Researcher: The target is a blue (type 1) copper domain-containing protein from Gemmatimonadota, possibly just one domain of it: MQRLLILTTALTALAACSEHSAPSGVGGTTVAVEDNRFTPQQLPIASGSTVTWQWRGGSLHNVTFDDGPTSTTQEDGQFQRQFTAAGTYPYHCTIHGLAMSGSVVVQ

The starting binder is a nanobody, numbered sequentially rather than by an antibody scheme: EVQLQASGGGFVQPGGSLRLSCAASGATSSVRGTGWFRQAPGKEREFVSAIFERAPRPHYYADSVKGRFTISRDNSKNTVYLQMNSLRAEDTATYYCAWLIFGRGGAFNLYWGQGTQVTVSS

A model of the two together, with the target as the first chain:
Amino acid sequence: MQRLLILTTALTALAACSEHSAPSGVGGTTVAVEDNRFTPQQLPIASGSTVTWQWRGGSLHNVTFDDGPTSTTQEDGQFQRQFTAAGTYPYHCTIHGLAMSGSVVVQ
Amino acid sequence: EVQLQASGGGFVQPGGSLRLSCAASGATSSVRGTGWFRQAPGKEREFVSAIFERAPRPHYYADSVKGRFTISRDNSKNTVYLQMNSLRAEDTATYYCAWLIFGRGGAFNLYWGQGTQVTVSS
């Protein structure tokens, strides 16, 4: 007696992966090292991100973190640091002291 | 509002010493650091020294003053000091203290006090 095919609804589960890689805030994961400021001064990032400081000025600067990591003192090039633990990571240039300060905020 | 006052300036002969004080009112737990800057006539204001709160390496000096100047903090008096030894004519300037305050939204704000004159002359 009767058997009729029941609806084969192919559920196409699109993998909405990568929403965890939300776009960085303003400025992405790059900080410009200018004369005499860090731009942006505060950089929000996701845990596990690597931040790149890129020298854009002509003067000597460094990136010196309160928690220890330090770039060389240089007038061009770049410096990188990966962050994993959530928190606020302040840094400054030791040549310009308080006047040239920034932070990375890891969410 | 934060108010900063630098004091302890004066006249001194080359090789002499002075101690500057930076007293603050309206202090807050959001201070990241306190420091000294100086400005000679016709020159840009330049960094001299800083002490960063709660940092593992808290003391910083401009190369021109390393070994001669010492920054310190008396937390009981909310005062930062700059001990200046082996003074030279090129140290003549108006000295300013400043606070770096971690503001709302994570920005830093730099607040300046009134300056104190240091004159090194024979």
């Amino acid at each position: 007696m009767q058997r009729l095919l029941i609806l084969t609804t192919a559920l196409t589960a699109l993998a909405a992966c990568s929403e965890h890689s939300a776009p960085s805030g303003v400025g992405g994961t790059t900080v410009a090292v200018e004369d005499n400021r860090f731009t942006p001064q505060q950089l929000p990032i996701a845990s596990g991100s690597t931040v790149t400081w890129q020298w854009r000025g002509g003067s000597l600067h460094n990136v010196t973190f309160d928690d220890g990591p330090t770039s060389t003192t240089q007038e061009d090039g770049q410096f990188q640091r990966q962050f994993t633990a959530a928190g606020t990571y302040p840094y400054h240039c030791t040549i310009h002291g308080l006047a040239m300060s920034g932070s990375v905020v890891v969410q | 509002e934060v108010q900063l006052q630098a004091s302890g300036g004066g006249f001194v002969q080359p090789g002499g010493s002075l101690r500057l004080s930076c007293a603050a009112s309206g202090a807050t737990s959001s201070v990241r650091g306190t420091g000294w800057f100086r400005q000679a006539p016709g020159k840009e204001r330049e960094f001299v020294s800083a002490i960063f709160e709660r940092a593992p390496r808290p003391h910083y000096y401009a190369d021109s003053v390393k070994g001669r100047f010492t920054i310190s903090r008396d937390n009981s008096k909310n005062t930062v000091y700059l001990q200046m030894n082996s003074l030279r004519a090129e140290d003549t300037a108006t000295y300013y203290c400043a606070w770096l305050i971690f503001g709302r939204g994570g920005a830093f704000n730099l607040y300046w006090g009134q300056g104190t004159q240091v004159t090194v002359s024979s």

How does it sit?

Modeller: All structures and outcomes here are computed by a structure predictor, not measured. Binder residues Phe37, Ala50, Phe52, Leu100 and Leu110 surround the target's loop residue Leu98. In CDR1, Arg32 forms a salt bridge with target Asp66. In CDR3, Phe108 lies against target Gln41 and the strand from Ser101 to Ser103.

Researcher: What happens with alanine 50 to tryptophan and phenylalanine 52 to asparagine?

Modeller: Predicted affinity is far lower. Both CDR2 residues originally contact target Leu98, and the variant has no reliable placement. Tryptophan may crowd that leucine, while asparagine gives up nonpolar surface.

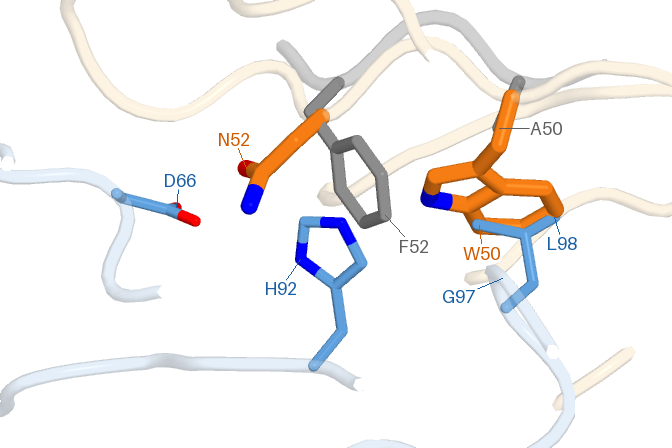
Alanine 50 to tryptophan and phenylalanine 52 to asparagine, overlaid on the earlier pose near target His92 and Leu98, with old side chains gray, new ones orange and target residues blue. The close-ups each come from a single predicted structure, whose polar contacts are dashed; the text counts only contacts that most of the models share.

Researcher: And glycine 33 to alanine with phenylalanine 108 to leucine?

Modeller: The pair is predicted to impair binding severely. Gly33 only grazes target Leu98, whereas Phe108 covers the target strand. With the variant's pose uncertain, neither substitution can be singled out.

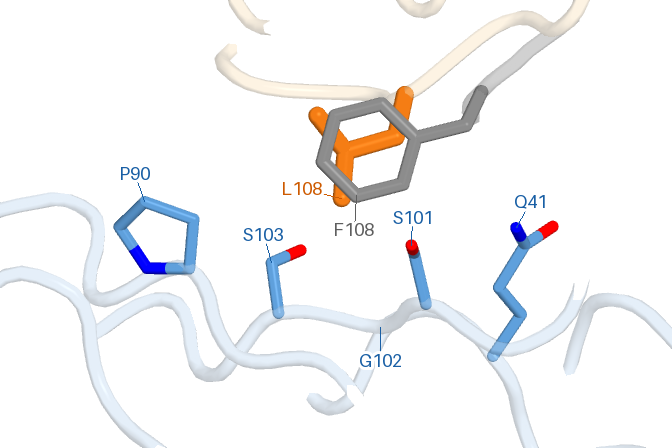
Phenylalanine 108 to leucine, near target Gln41 and Ser101 to Ser103.

Researcher: What about glycine 33 to alanine with phenylalanine 52 to tyrosine?

Modeller: Predicted affinity is higher, making this the parent sequence. Ala33 now rests on target Leu98. Tyr52 keeps the ring's contacts with target His92 and Leu98 and adds a hydrogen bond to the histidine. Binder Phe102 also reaches target Pro90. Either substitution could be responsible.

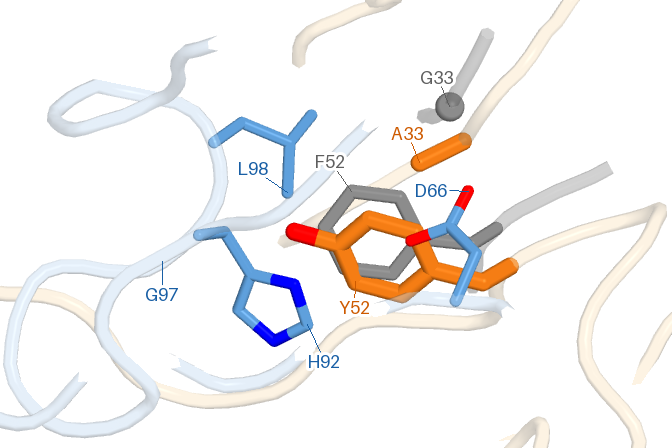
Phenylalanine 52 to tyrosine and glycine 33 to alanine, near target His92 and Leu98.

Researcher: Proline 56 to aspartate and phenylalanine 102 to aspartate?

Modeller: Predicted affinity drops sharply, and no dependable pose emerges. Pro56 skirts target Asp66 and Asp67, which could repel another carboxylate. Aspartate is also a poor replacement for the ring on target Pro90.

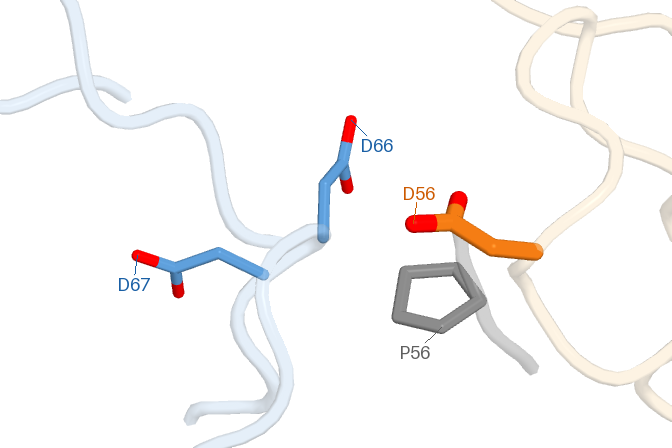
Proline 56 to aspartate, overlaid on the earlier pose near target Asp66 and Asp67.

Researcher: How does phenylalanine 108 to histidine fare?

Modeller: It is predicted to impair binding greatly. Phenylalanine spans target Pro90 and Ser101 to Ser103, but histidine retains only Gly102. A more polar ring apparently suits this surface poorly.

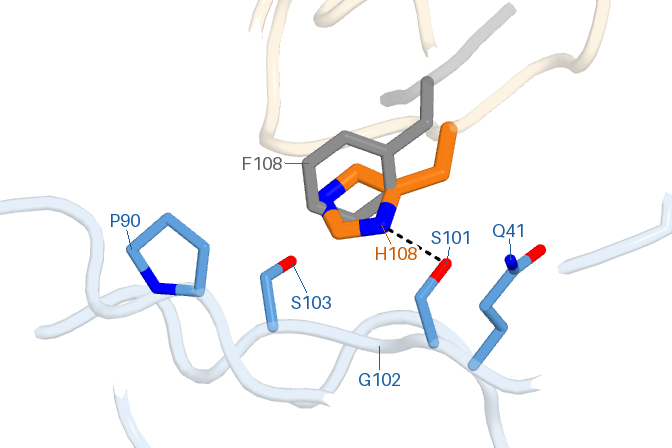
Phenylalanine 108 to histidine, near target Pro90 and Gly102.

Researcher: Glycine 35 to aspartate with tryptophan 99 to tyrosine?

Modeller: Much lower predicted affinity, without a convincing pose. Both original residues just brush target Leu98. Burying a charge there may be costly, or the nanobody may need its tryptophan internally.

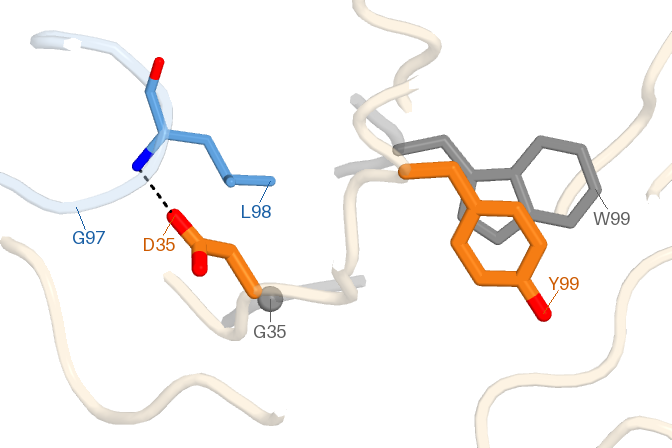
Glycine 35 to aspartate and tryptophan 99 to tyrosine, near target Gly97 and Leu98.

Researcher: Take alanine 50 to isoleucine, alanine 98 to leucine and phenylalanine 108 to asparagine.

Modeller: Together they are predicted to impair binding badly. No trustworthy pose remains. The binder's alanines border target Leu98, where larger side chains may not fit, and asparagine removes the nonpolar cover from the target strand.

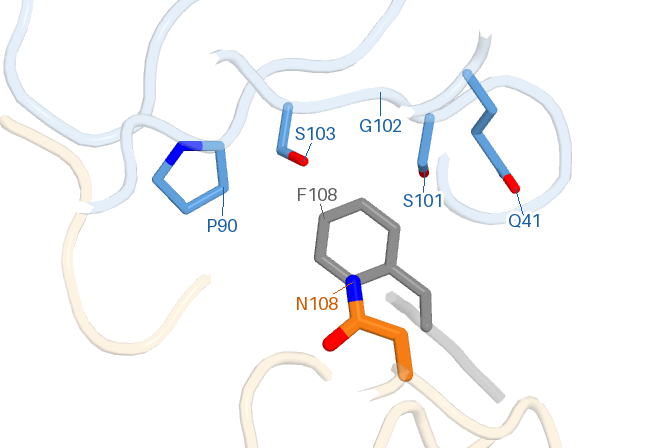
Phenylalanine 108 to asparagine, overlaid on the earlier pose near target Ser101 to Ser103.

Researcher: What does arginine 32 to tyrosine do?

Modeller: It is predicted to improve binding and joins the parent sequence. The salt bridge to target Asp66 and a hydrogen bond to target Tyr91's backbone disappear. Tyrosine instead hydrogen-bonds to Asp66 and lies against both it and target Pro90, while binder Tyr52 gains a bond to target Leu98's backbone. A ring with a polar tip seems more useful here than a charge.

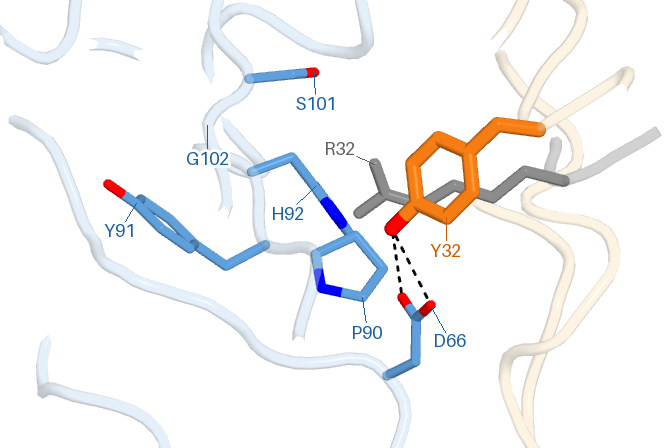
Arginine 32 to tyrosine, near target Asp66, Pro90 and Tyr91.

Researcher: And threonine 34 to serine?

Modeller: Predicted affinity is essentially unchanged, so the parent sequence stays. Either residue makes only glancing contact with target Leu98, suggesting that threonine's methyl group matters little.

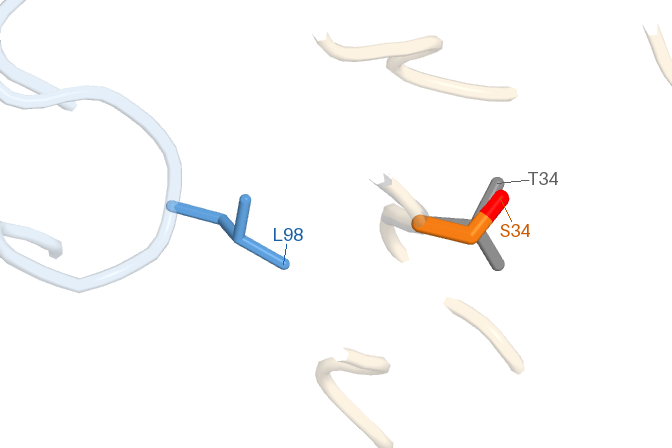
Threonine 34 to serine, near target Leu98.

Researcher: Glycine 35 to tyrosine with glycine 105 to glutamine?

Modeller: Predicted affinity falls steeply, and the placement becomes uncertain. Gly35 sits by target Leu98, and Gly105 by target Gln42 and Val105. Either site may lack room for a large side chain.

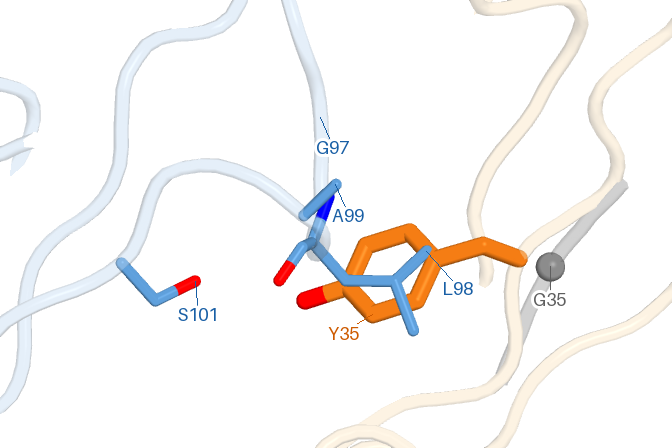
Glycine 35 to tyrosine, overlaid on the earlier pose near target Leu98 and Ala99.

Researcher: How about glycine 106 to phenylalanine and phenylalanine 108 to arginine?

Modeller: These are predicted to impair binding heavily, leaving no credible pose. Gly106's backbone hydrogen-bonds to target Ser103, a close approach that a ring could disturb. Arginine puts a charge where Phe108 covers the target strand.

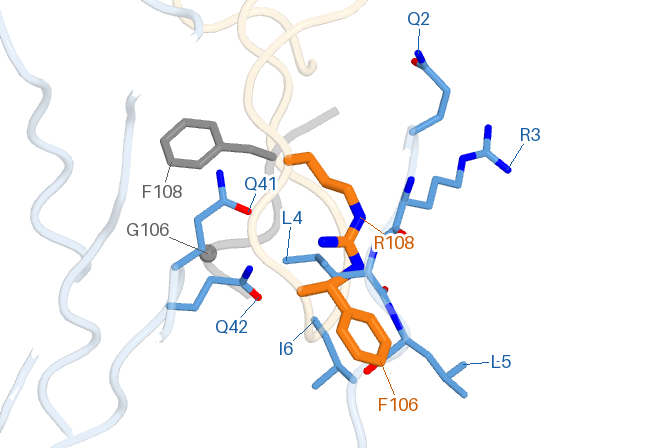
Phenylalanine 108 to arginine and glycine 106 to phenylalanine, overlaid on the earlier pose near target Gln41 and Gln42.

Researcher: Alanine 55 to arginine with asparagine 109 to phenylalanine?

Modeller: Predicted affinity is far lower, with the pose unresolved. Ala55 rests against target Asp66, where arginine offers a complementary charge but may be too long. Asn109 has no lasting target contact, so contacts cannot explain its part.

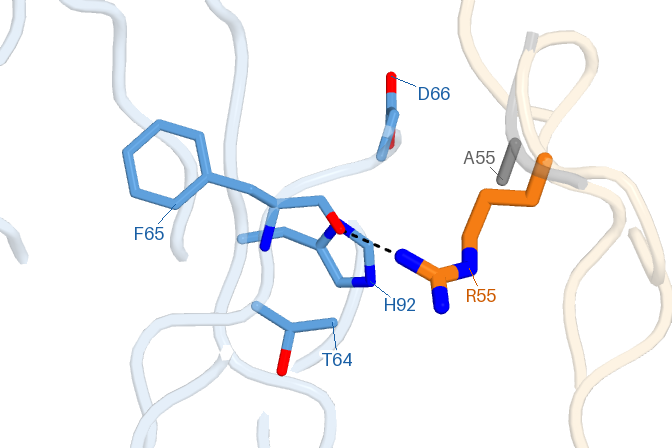
Alanine 55 to arginine, near target Asp66 and His92.

Researcher: Consider glycine 35 to tyrosine, proline 56 to asparagine and leucine 110 to tyrosine.

Modeller: The set is predicted to impair binding strongly, and it finds no firm pose. Pro56 only grazes target Asp66. Gly35 and Leu110 adjoin target Leu98 and Ala99, respectively, so the tyrosines could overcrowd that loop.

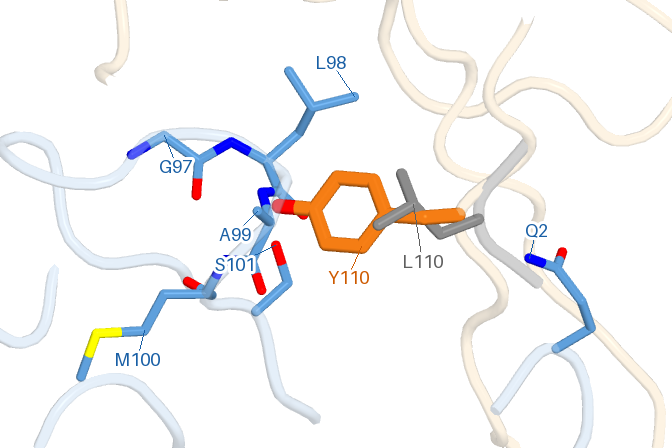
Leucine 110 to tyrosine, overlaid on the earlier pose near target Leu98 and Ala99.

Researcher: Glycine 105 to alanine and alanine 107 to arginine?

Modeller: Predicted affinity hardly moves, and neither is kept. The backbones of binder Ala105 and Gly106 gain hydrogen bonds to target Gln42, while position 107 still only skims it. Extra hydrogen bonds need not bring a net gain.

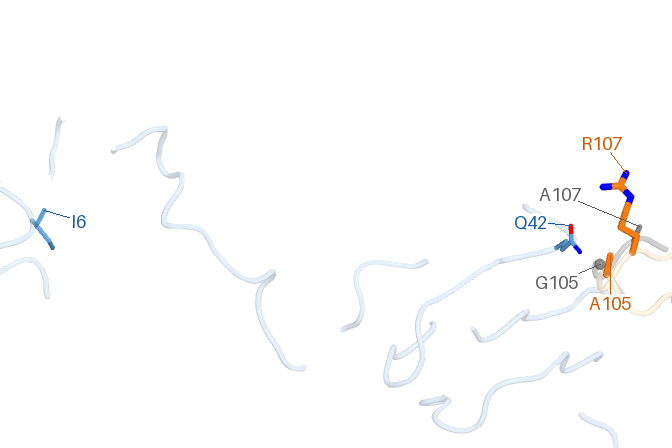
Glycine 105 to alanine and alanine 107 to arginine, near target Gln42.

Researcher: What about alanine 33 to glycine with phenylalanine 108 to leucine?

Modeller: Predicted affinity is higher, and both enter the parent sequence. Position 33 eases off target Leu98 as binder Ala50 settles against it. Leu108 covers target Ser101 to Ser103, giving up Gln41, and binder Tyr32 switches its hydrogen bond from target Asp66 to His92. Leu108 appeared earlier in a large predicted loss, alongside Ala33 and without either new tyrosine, so its value probably depends on context.

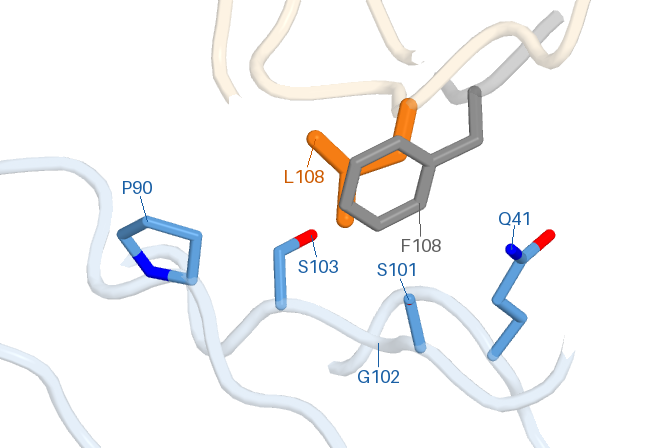
Phenylalanine 108 to leucine, near target Ser101 to Ser103.

Researcher: And leucine 108 to isoleucine?

Modeller: Predicted affinity is much lower. Isoleucine touches target Gln41 and Gly102 but loses Ser101 and Ser103, and binder Tyr32 returns to target Asp66. Since the residues are isomers, shape is the likely cause: branching next to the backbone may prevent a close fit.

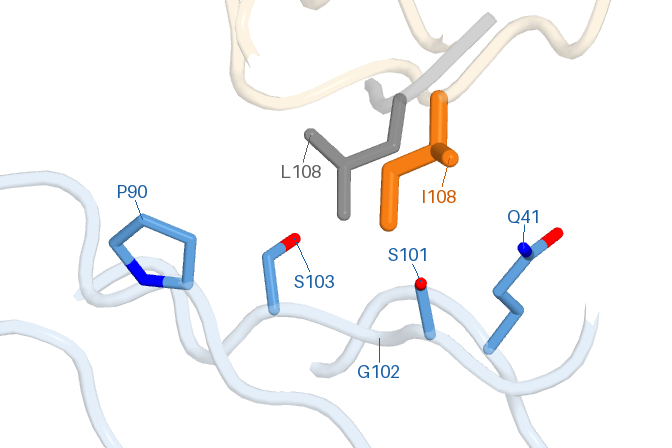
Leucine 108 to isoleucine, near target Gln41 and Ser101 to Ser103.

Researcher: Arginine 54 to lysine, phenylalanine 102 to tyrosine and leucine 110 to glutamate?

Modeller: This combination is predicted to impair binding severely, with no reliable pose. In the parent sequence, Arg54 contacts target Asp66, Phe102 target Thr88 and Pro90, and Leu110 target Leu98 and Ala99. Glutamate against that nonpolar pair is a plausible culprit, though it is not tested alone.

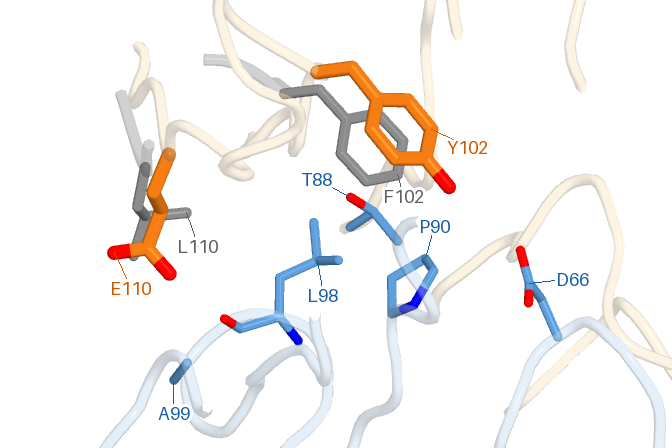
Leucine 110 to glutamate and phenylalanine 102 to tyrosine, near target Pro90, Leu98 and Ala99.

Researcher: Glycine 33 to asparagine, phenylalanine 102 to proline and glycine 105 to leucine?

Modeller: Predicted affinity plunges, and the pose is again doubtful. Asparagine brings polarity beside target Leu98, proline removes the aromatic ring from target Pro90, and leucine may disrupt Gly105's backbone bond to target Gln42.

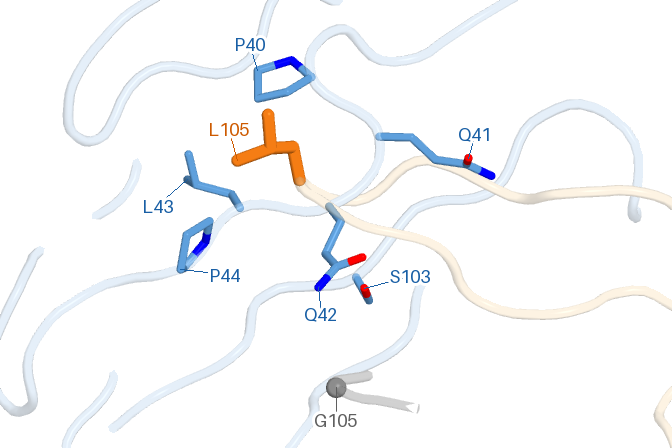
Glycine 105 to leucine, overlaid on the earlier pose near target Gln42 and Ser103.

Researcher: Threonine 34 to serine, proline 56 to leucine and leucine 100 to serine?

Modeller: They are predicted to improve binding, and all are kept. Where Pro56 grazed target Asp66, Leu56 forms a backbone-to-backbone hydrogen bond with it and rests on target Asp67. Unlike proline, leucine has an amide hydrogen to donate, which may help. Ser100 largely withdraws from target Leu98 as binder Tyr32 moves against it. Ser34 remains peripheral and was neutral alone earlier, so the other two are likelier contributors.

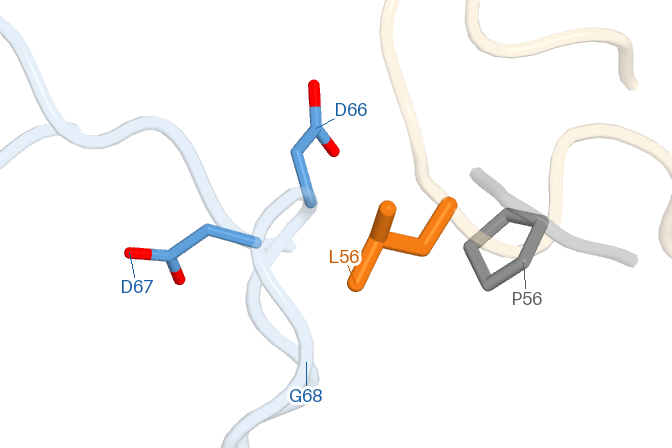
Proline 56 to leucine, near target Asp66 and Asp67.

Researcher: Which design is best overall?

Modeller: That one, with a confidently modelled interface and far higher predicted affinity than the start. It carries Tyr32, Ser34, Tyr52, Leu56, Ser100 and Leu108: EVQLQASGGGFVQPGGSLRLSCAASGATSSVYGSGWFRQAPGKEREFVSAIYERALRPHYYADSVKGRFTISRDNSKNTVYLQMNSLRAEDTATYYCAWSIFGRGGALNLYWGQGTQVTVSS

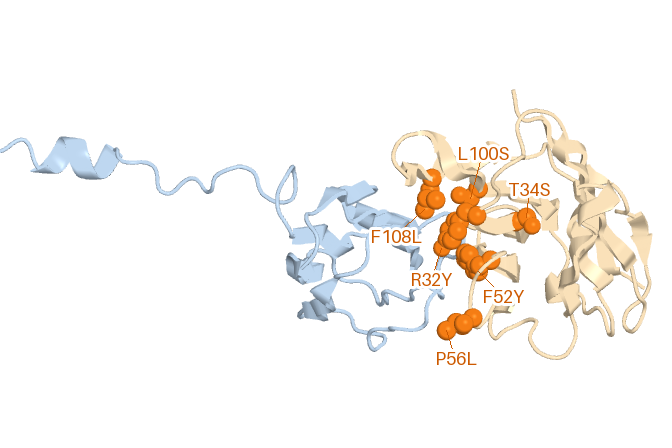
The final complex, with the target pale blue, the binder pale orange and side chains that differ from the start as orange spheres.

Researcher: What does this target want from a binder?

Modeller: The predictions favor a snug, largely nonpolar cradle for target Leu98 and Ala99, built from binder Phe37, Ala50 and Leu110. Tyrosines at binder positions 32 and 52 add rings against that leucine and hydrogen bonds to target His92 or nearby backbone. Framework Phe47 and Tyr60 cover the target from His92 to Gly97, and binder Phe102 covers target Pro90.

Along the target strand, they favor leucine at binder position 108 in this background, or phenylalanine in earlier ones, with small residues at 105 and 106 making backbone bonds. Beside target Asp66 and Asp67, they favor Ala55 and Leu56.

They argue against histidine or isoleucine at binder position 108. More tentatively, because these substitutions come in combinations, they disfavor bulk at 35 and 50, charge around target Leu98, and an acidic residue facing the target's aspartates.